The target was the flagellar protein FliT from Hyphomicrobiales, or possibly one domain of it. The site was almost entirely helical, with a patch of alanines and leucines among many charged side chains, and the binder was an antibody Fv. All structures and outcomes here were computed rather than measured, so they are plausible predictions that remain unverified.

Target sequence: MRPSYERQLAALEASYRELLLSALQGCAKGQWGLFGSYERVGLRDPAREELLELGSKIERLRHKCGIEPFQLHERFLQMGSRLSNTPGEPKLAQRWLDELT

Starting design: VH: QVQLVQSGAEVKKPGSSVKVSCKASGGTFNTDSFSWVRQAPGQGLEYLGYIIPSNGTTRYNQKFKGRVTITADKSTSTAYMELSSLRSEDTAVYYCAREQYDVYTDEYTDYWGQGTMVTVSS VL: DVVMTQSPLSLPVTLGQPASISCRSSQSLQDDDGDYYLYWFQQRPGQSPRRLIYKVSNRDSGVPDRFSGSGSGTDFTLKISRVEAEDVGVYYCMQNYDEPSTFGQGTKLEIK

Predicted starting complex, target first:
């Protein structure tokens, strides 16, 4: 991996993790939805768009380096693609927080 | 404001080791990279390697093969460079440098420590 | 290793006149997106190095606009439009494209 890509990727991934942890904390407390339910009720987490933006940069760079996708962003997307209108998001967010901390 | 403060000058005998510290204050330690560069008296700059504290990644100039070790301590915001099996040609000023990358603006900023003179003599 | 070759190695300049420093790399420094990983550093007498230019032509914060960088392929140039007394020092180009990062030999800028 080129030195400039390695350093750039590390900064992006550290920023992604910090943002994700903050977003999960709010979601776990019921302040916003992160995985889909806020879209149904018109509440939106401003961090979702930033996570998508950072995740896109990370995946493009990882692809250029020939390495596997970023697991945090893959899980975020997979949770979003399994959207349900159930009130389970705070519990799911807390479970993920517990795994990450 | 960001500052990098290095440990003081050292006089060493051939065959020994030296460990230079670089304490960062201000900014964020975990999201940046830290490089080590040396300069022999009257000579140009020579790259030693770097560390990325957030994931522990290290890279070394193969010229120093096995003699250089770069570490970081996140709890004290300090980067370290250790050079072993010292020779007289290792006499130099050793610099640490910190690069910040802004993930939203794609802008880079660098900061340099004051340098640490390491003298290797018998 | 990528070899970085600077010219001239010594550059005496009259105050207020332009200065130009060349740097050539032994291989292309360009990535797939078209970015070049070529950097310029200044070291004033008795001081630590300071980056002036990143990715060929982008000035670091606080660097006067009389400094400019250009180039492509393997040939790069640092220009100072009007040399001031504070510009005395040694200038280095550096590549950060391939491990290890490597510097040019340095160009010593002096006032005539």
């Amino acid at each position: 991996m080129r030195p400039s890509y390695e350093r750039q990727l590390a900064a992006l991934e550290a920023s992604y993790r910090e943002l994700l942890l903050s977003a999960l904390q709010g979601c776990a407390k019921g302040q916003w939805g992160l995985f889909g339910s806020y879209e149904r009720v018109g509440l939106r987490d401003p961090a979702r768009e930033e996570l998508l933006e950072l995740g896109s940069k990370i995946e493009r760079l990882r692809h250029k380096c020939g390495i596997e996708p970023f697991q945090l962003h893959e899980r975020f997307l997979q949770m979003g693609s399994r959207l349900s209108n159930t009130p389970g998001e705070p519990k799911l967010a807390q479970r993920w927080l517990d795994e990450l901390t | 404001q960001v500052q990098l403060v290095q440990s003081g000058a050292e006089v060493k005998k051939p065959g020994s080791s030296v460990k230079v510290s670089c304490k960062a204050s201000g900014g964020t330690f975990n999201t940046d990279s830290f490089s080590w560069v040396r300069q022999a008296p009257g000579q140009g700059l020579e790259y030693l390697g770097y560390i990325i504290p957030s994931n522990g990644t290290t890279r070394y100039n193969q010229k120093f093969k096995g003699r250089v070790t770069i570490t970081a301590d996140k709890s004290t915001s300090t980067a370290y460079m250790e050079l072993s099996s010292l020779r007289s040609e290792d006499t130099a000023v050793y610099y640490c440098a910190r690069e910040q990358y802004d993930v939203y603006t794609d802008e880079y900023t660098d900061y340099w420590g004051q340098g640490t003179m390491v003298t290797v003599s018998s | 290793d990528v070899v970085m070759t600077q010219s001239p190695l010594s550059l005496p300049v009259t105050l207020g006149q332009p200065a130009s420093i060349s740097c050539r790399s032994s291989q292309s420094l360009q990535d797939d997106d078209g970015d070049y990983y070529l950097y310029w550093f200044q070291q004033r007498p008795g001081q630590s190095p300071r980056r002036l230019i990143y990715k060929v032509s982008n000035r670091d914060s606080g660097v006067p606009d009389r400094f400019s960088g250009s180039g492509s392929g393997t040939d790069f140039t640092l220009k100072i439009s009007r040399v001031e007394a504070e510009d005395v020092g040694v200038y280095y180009c550096m590549q950060n494209y391939d491990e290890p990062s490597t510097f040019g030999q340095g160009t010593k800028l002096e006032i005539k």

Residues are numbered sequentially along each chain, not by an antibody scheme. At the start, the heavy chain covered target E6 and R7 and reached across to the patch at A11, L12 and L54. The light chain met target R2 through Y5, along with R60 and K64. Each candidate was made from the best design so far, called the parent, and compared with it.

## Candidate 1: CDR-H3 and CDR-L1

Heavy-chain V103->D with light-chain D31->H and D33->F ranked far worse. In the parent, the valine lay against target A11, L12, S15 and L54, light-chain D31 hydrogen-bonded to target Y5, and light-chain D33 paired with target R60 and K64. The candidate could not be placed reliably. Burying a carboxylate among leucines and removing salt bridges were both plausible costs.

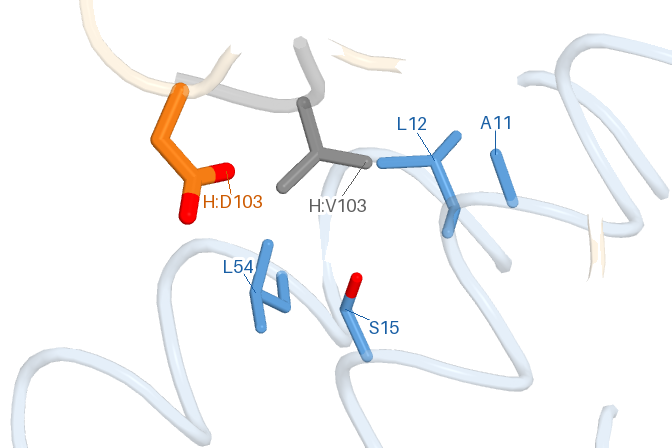
Heavy-chain V103->D overlaid on the parent's pose, with the old side chain in gray, the new one in orange and target A11, L12, S15 and L54 in blue. These views use one predicted model apiece and draw its polar contacts as dashes; the text counts only contacts that most of the models share.

## Candidate 2: Aspartates in the heavy chain

Heavy-chain S35->D and Y104->D were strongly disfavored by the calculation. The serine had only grazed target R7, while the tyrosine had hydrogen-bonded to target E50 and rested on L54. No dependable structure emerged, but an aspartate in place of the tyrosine would offer little nonpolar surface and might repel target E50.

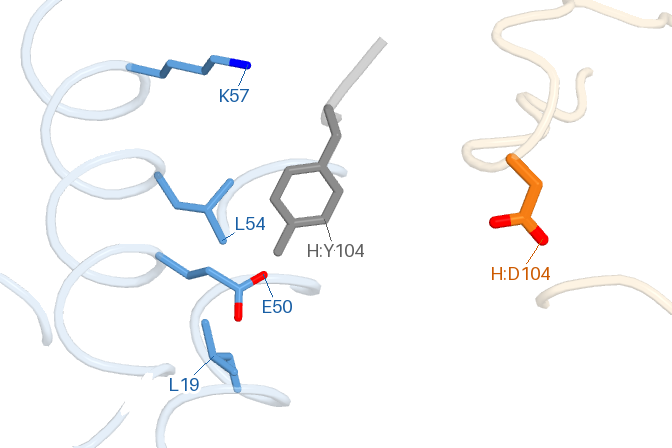
Heavy-chain Y104->D overlaid on the parent's pose, near target L19, E50, L54 and K57.

## Candidate 3: CDR-H2 and CDR-L1

Combining heavy-chain I52->E with light-chain D31->I was predicted to destabilize the complex greatly. The original isoleucine had touched target E6, R7 and A10, and the aspartate had hydrogen-bonded to target Y5. The new arrangement was uncertain. A glutamate could have been repelled by target E6, and an isoleucine side chain could not have kept the hydrogen bond.

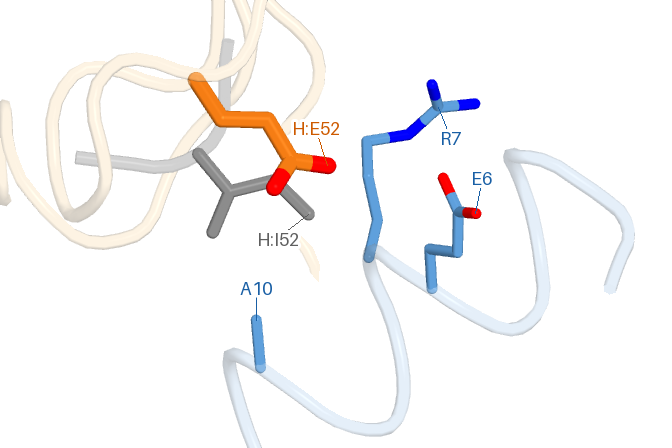
Heavy-chain I52->E beside target E6, R7 and A10.

## Candidate 4: Proline, phenylalanine and lysine

Heavy-chain Y101->P, together with light-chain D33->F and Y97->K, was computed to be highly unfavorable. The old residues had respectively covered target Q8 and A11, paired with R60 and K64, and hydrogen-bonded to R2. With no trustworthy model of the new contacts, the cause stayed open. Proline may have bent the loop, phenylalanine could not form salt bridges, and lysine would have brought positive charge toward target R2.

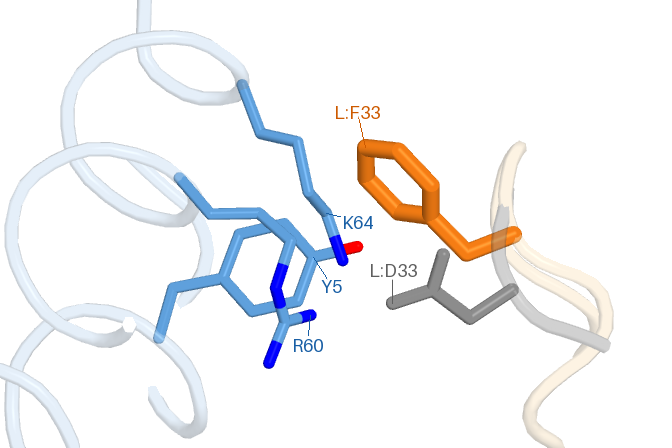
Light-chain D33->F overlaid on the parent's pose, with target Y5, R60 and K64.

## Candidate 5: CDR-H1 and CDR-H3

Heavy-chain T31->K and Y101->F ranked better, and both were carried forward. Where threonine had merely brushed target A11 and A14, the longer lysine reached target E18 and formed a salt bridge. Phenylalanine kept the ring's contacts with target Q8 and A11, suggesting that the hydroxyl was dispensable. Heavy-chain Y104 also gained a backbone hydrogen bond to target K57. The new charge pair was an attractive explanation, although neither replacement was tested alone.

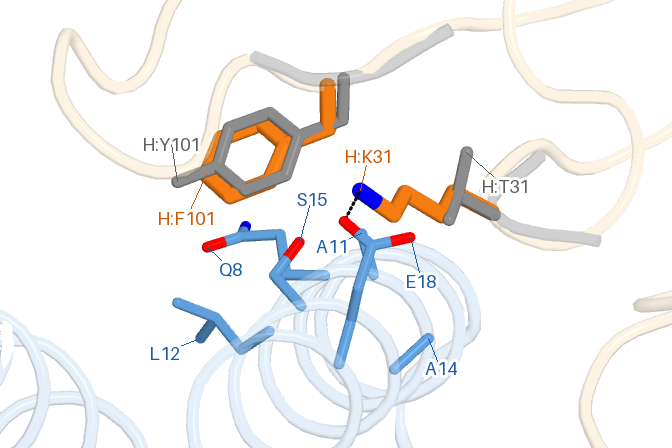
Heavy-chain Y101->F and T31->K with target Q8, A11, L12, A14, S15 and E18.

## Candidate 6: Tyrosine, alanine and serine

Heavy-chain N30->Y and V103->A, plus light-chain D31->S, were disfavored by the calculation. The tyrosine made fuller contact with target A14, and the serine preserved the hydrogen bond to target Y5. Alanine, however, kept only target L12 and the backbone bond to K57, giving up A11, S15 and L54. Neighboring heavy-chain Y104 lost its hydrogen bonds to target E50 and K57. An underfilled nonpolar patch probably contributed.

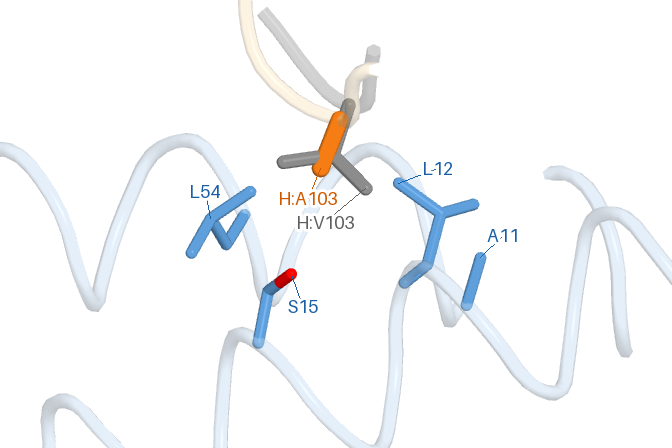
Heavy-chain V103->A among target A11, L12, S15 and L54.

## Candidate 7: Arginine and glycine in CDR-H1

With heavy-chain N30->R and S33->G, the design ranked far worse. The asparagine had been at the fringe of target A14, and the serine had sat against target R7. The model gave no reliable placement. Glycine may have removed support for the target arginine or loosened the loop, but the old contacts hardly explained so large a drop.

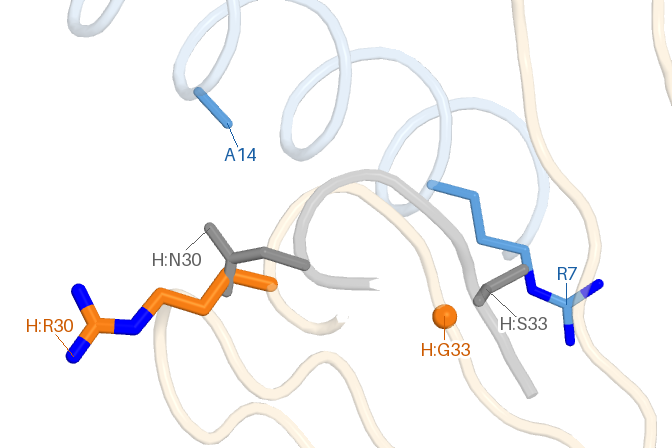
Heavy-chain S33->G and N30->R near target R7 and A14.

## Candidate 8: Leucine in CDR-H2

On its own, heavy-chain S54->L was computed to be unfavorable. Serine had skimmed target A10 and A14, whereas leucine settled against A14, as did heavy-chain K31. These contacts did not explain the result, a reminder that extra packing need not improve a prediction.

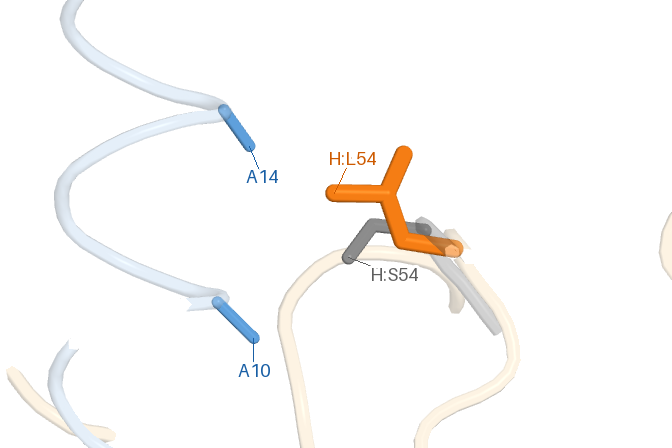
Heavy-chain S54->L next to target A10 and A14.

## Candidate 9: Across the light-chain loops

Light-chain D32->V, K55->G and N96->Q left the ranking about the same, and the parent was kept. The first two replacements gave up only glancing contacts with target Y5 and Q8. The glutamine added a hydrogen bond to target S4, and light-chain Y37 gained contact with target Y5. These changes either mattered little or offset one another.

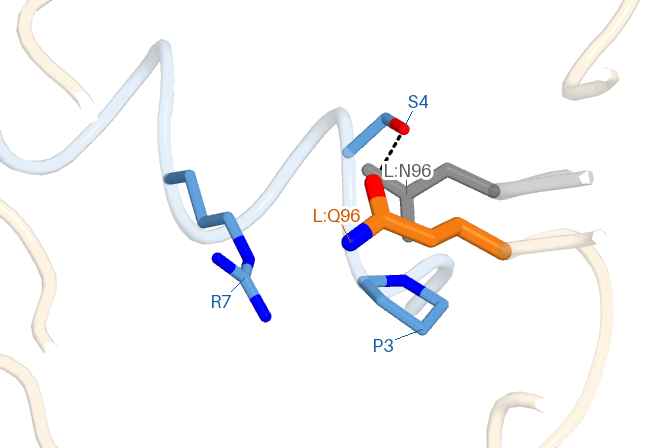
Light-chain N96->Q with target P3, S4 and R7.

## Candidate 10: A hydroxyl in CDR-L3

Light-chain Y97->F was computed to be roughly neutral and was not adopted at this step. Removing the hydroxyl ended a hydrogen bond to target R2, but the ring still lay against that arginine. The bond apparently added little, perhaps because water could satisfy the same groups.

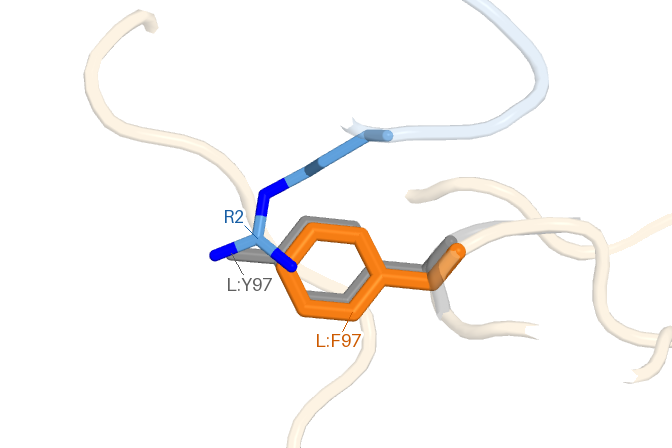
Light-chain Y97->F beside target R2.

## Candidate 11: Asparagine in CDR-H3

The single replacement heavy-chain Y104->N was predicted to destabilize the complex severely. Tyrosine had covered target E50 and L54, with a side-chain hydrogen bond to E50 and a backbone one to K57. Asparagine held no lasting contact, and heavy-chain Y108 also came away from target Q8. A small polar side chain seemed unable to span the surface that the ring had occupied.

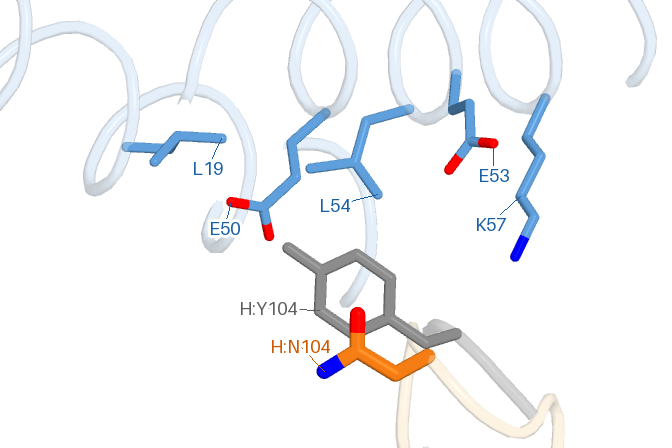
Heavy-chain Y104->N with target L19, E50, E53, L54 and K57.

## Candidate 12: CDR-L2 and CDR-L3

Light-chain V56->A, N96->D and Y97->F were favored by the calculation, and this candidate became the parent. The asparagine had only lightly touched target P3, S4 and R7, but aspartate formed a salt bridge with R7. Light-chain position 56 made no stable contact either way, and the phenylalanine had been neutral alone, so the salt bridge was the likeliest cause, though it was not isolated. One possible drawback was that light-chain E99 now sat close to the like-charged target E6.

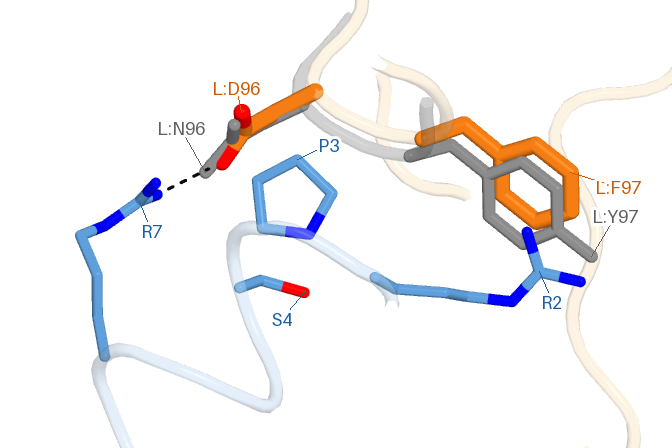
Light-chain Y97->F and N96->D with target R2, P3, S4 and R7.

## Candidate 13: Across the heavy-chain loops

Heavy-chain S33->R, Y50->N and Y104->F ranked about level with the parent and were not kept. The arginine brought positive charge next to target R7, which lost its salt bridge to light-chain D96. Asparagine gave up the tyrosine's contacts with target P3, E6 and R7. Phenylalanine lost the hydrogen bond to target E50 but covered E50, E53 and L54.

New hydrogen bonds, from the backbone of heavy-chain K31 to target R7 and from heavy-chain R59 to the backbone of target M1, may have compensated. Even so, the contacts did not fully explain why so much change was tolerated.

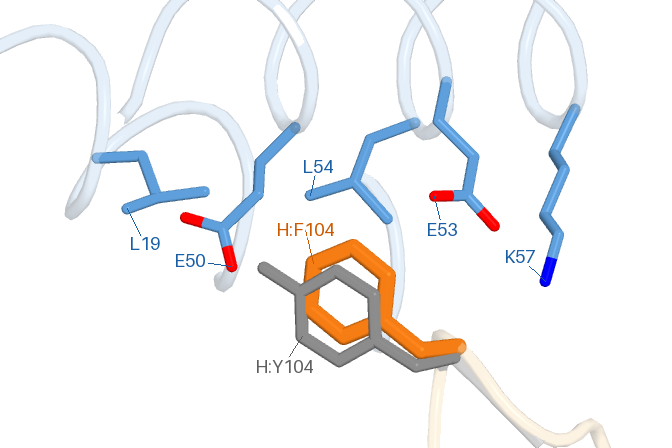
Heavy-chain Y104->F with target L19, E50, E53, L54 and K57.

## Candidate 14: Leucine in CDR-L3

Light-chain S101->L was predicted to stabilize the complex and was carried forward. Serine had made no persistent contact, whereas leucine reached target P3, whose nonpolar ring suits an aliphatic partner. The close approach of light-chain E99 to target E6 also disappeared. The gain belonged to this one replacement, and could have come from the packing, the eased repulsion or both.

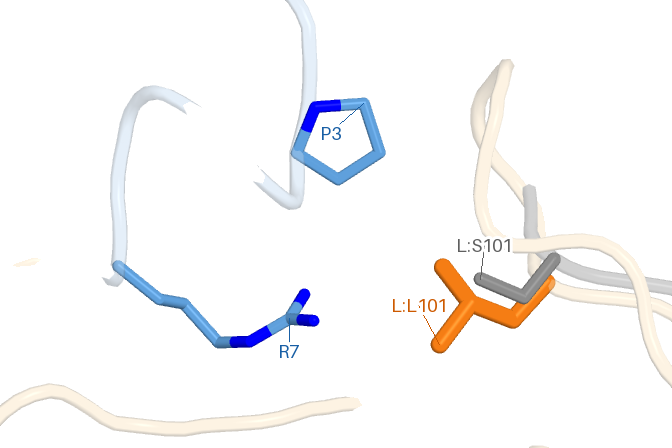
Light-chain S101->L near target P3 and R7.

## Candidate 15: Methionine and lysine

Heavy-chain S33->M with R59->K was computed to be very unfavorable. Methionine touched target R7, as serine had. Lysine kept the arginine's charge but lost its salt bridge, scarcely reaching target E6, and heavy-chain Y50 came off target P3 and R7. Because a bulky arginine at heavy-chain position 33 had been tolerated in candidate 13, size alone was a weak explanation. The missing reach and forked head of heavy-chain R59 may have mattered more.

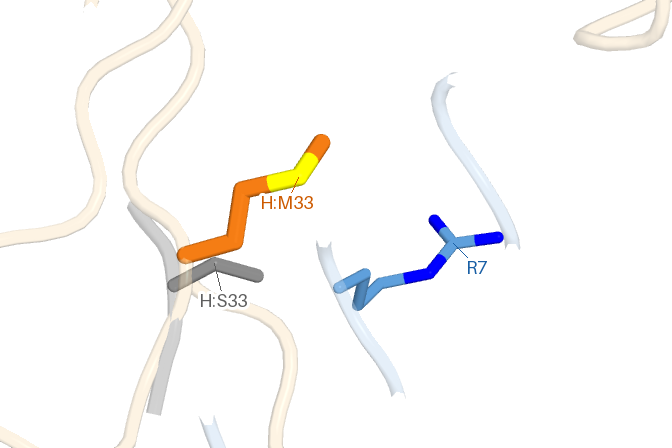
Heavy-chain S33->M beside target R7.

## Candidate 16: CDR-H3 and CDR-L3

A candidate carrying heavy-chain F101->T and light-chain D96->Q and D98->M ranked worse. The ring had covered target Q8, A11 and L12, while threonine just grazed A11. Glutamine reduced the salt bridge with target R7 to a hydrogen bond, and methionine abandoned the one with target R2. New hydrogen bonds from heavy-chain S33 and S35 to target R7 apparently did not make up for these losses.

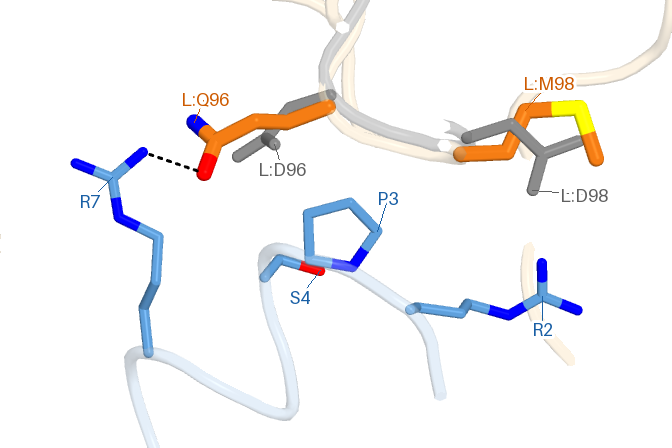
Light-chain D96->Q and D98->M with target R2, P3, S4 and R7.

## Candidate 17: Aliphatic side chains

Heavy-chain K31->L, F101->V and V103->I were disfavored by the calculation. Leucine traded the salt bridge with target E18 for contact with A14, and valine retained only a trace of the ring's contact, at target A11. Isoleucine preserved most of its predecessor's packing, except with target S15, while heavy-chain Y104 lost its backbone bond to target K57. The missing charge pair and ring were plausible causes, but their effects could not be separated.

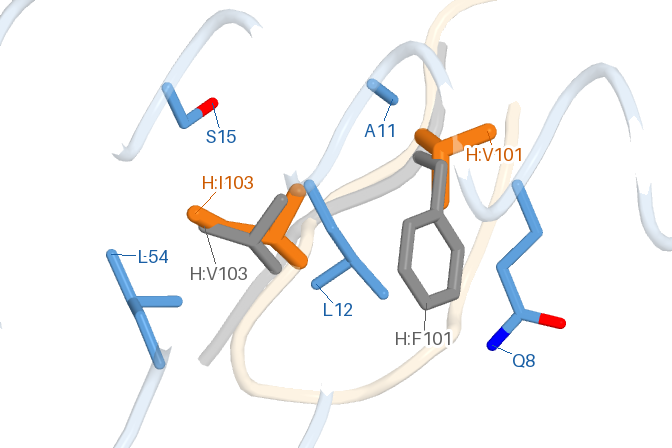
Heavy-chain V103->I and F101->V with target Q8, A11, L12, S15 and L54.

## The resulting design

Candidate 14 was the best overall, ranking far better than the start with a confidently predicted interface. It carried heavy-chain T31->K and Y101->F, and light-chain V56->A, N96->D, Y97->F and S101->L.

Final design: VH: QVQLVQSGAEVKKPGSSVKVSCKASGGTFNKDSFSWVRQAPGQGLEYLGYIIPSNGTTRYNQKFKGRVTITADKSTSTAYMELSSLRSEDTAVYYCAREQFDVYTDEYTDYWGQGTMVTVSS VL: DVVMTQSPLSLPVTLGQPASISCRSSQSLQDDDGDYYLYWFQQRPGQSPRRLIYKASNRDSGVPDRFSGSGSGTDFTLKISRVEAEDVGVYYCMQDFDEPLTFGQGTKLEIK

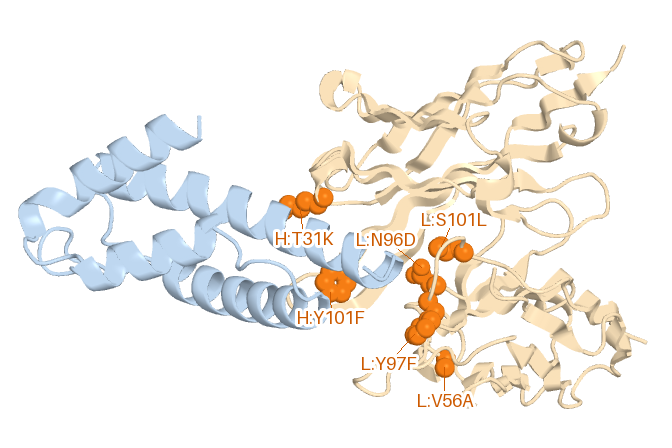
The final complex, with the target in pale blue, the binder in pale orange and the side chains that differ from the start as orange spheres.

## What this target wants from a binder

The predictions favored nonpolar cover from CDR-H3: an aromatic ring at heavy-chain 101 over target Q8, A11 and L12, a valine-sized side chain at heavy-chain 103 against target L12 and L54, and another ring at heavy-chain 104 along target E50 and L54. The last had the clearest support from a single replacement. Near the target's N-terminus, they favored leucine at light-chain 101 against target P3, and accepted either tyrosine or phenylalanine at light-chain 97 beside target R2.

Around this packing, the favored designs matched the target's charges. Heavy-chain K31 and R59 faced target E18 and E6, while light-chain D96 and heavy-chain E99 shared target R7. Light-chain D98 met target R2, heavy-chain D106 met target K57, and light-chain D31 and D33 met target K64. None of these pairs was tested alone, so the pattern was better supported than any one member.

The predictions argued against small or acidic side chains in place of the CDR-H3 packing residues, and against most combinations that removed salt bridges. They also did not reward leucine at heavy-chain 54, on the rim near target A14, despite the contact it added.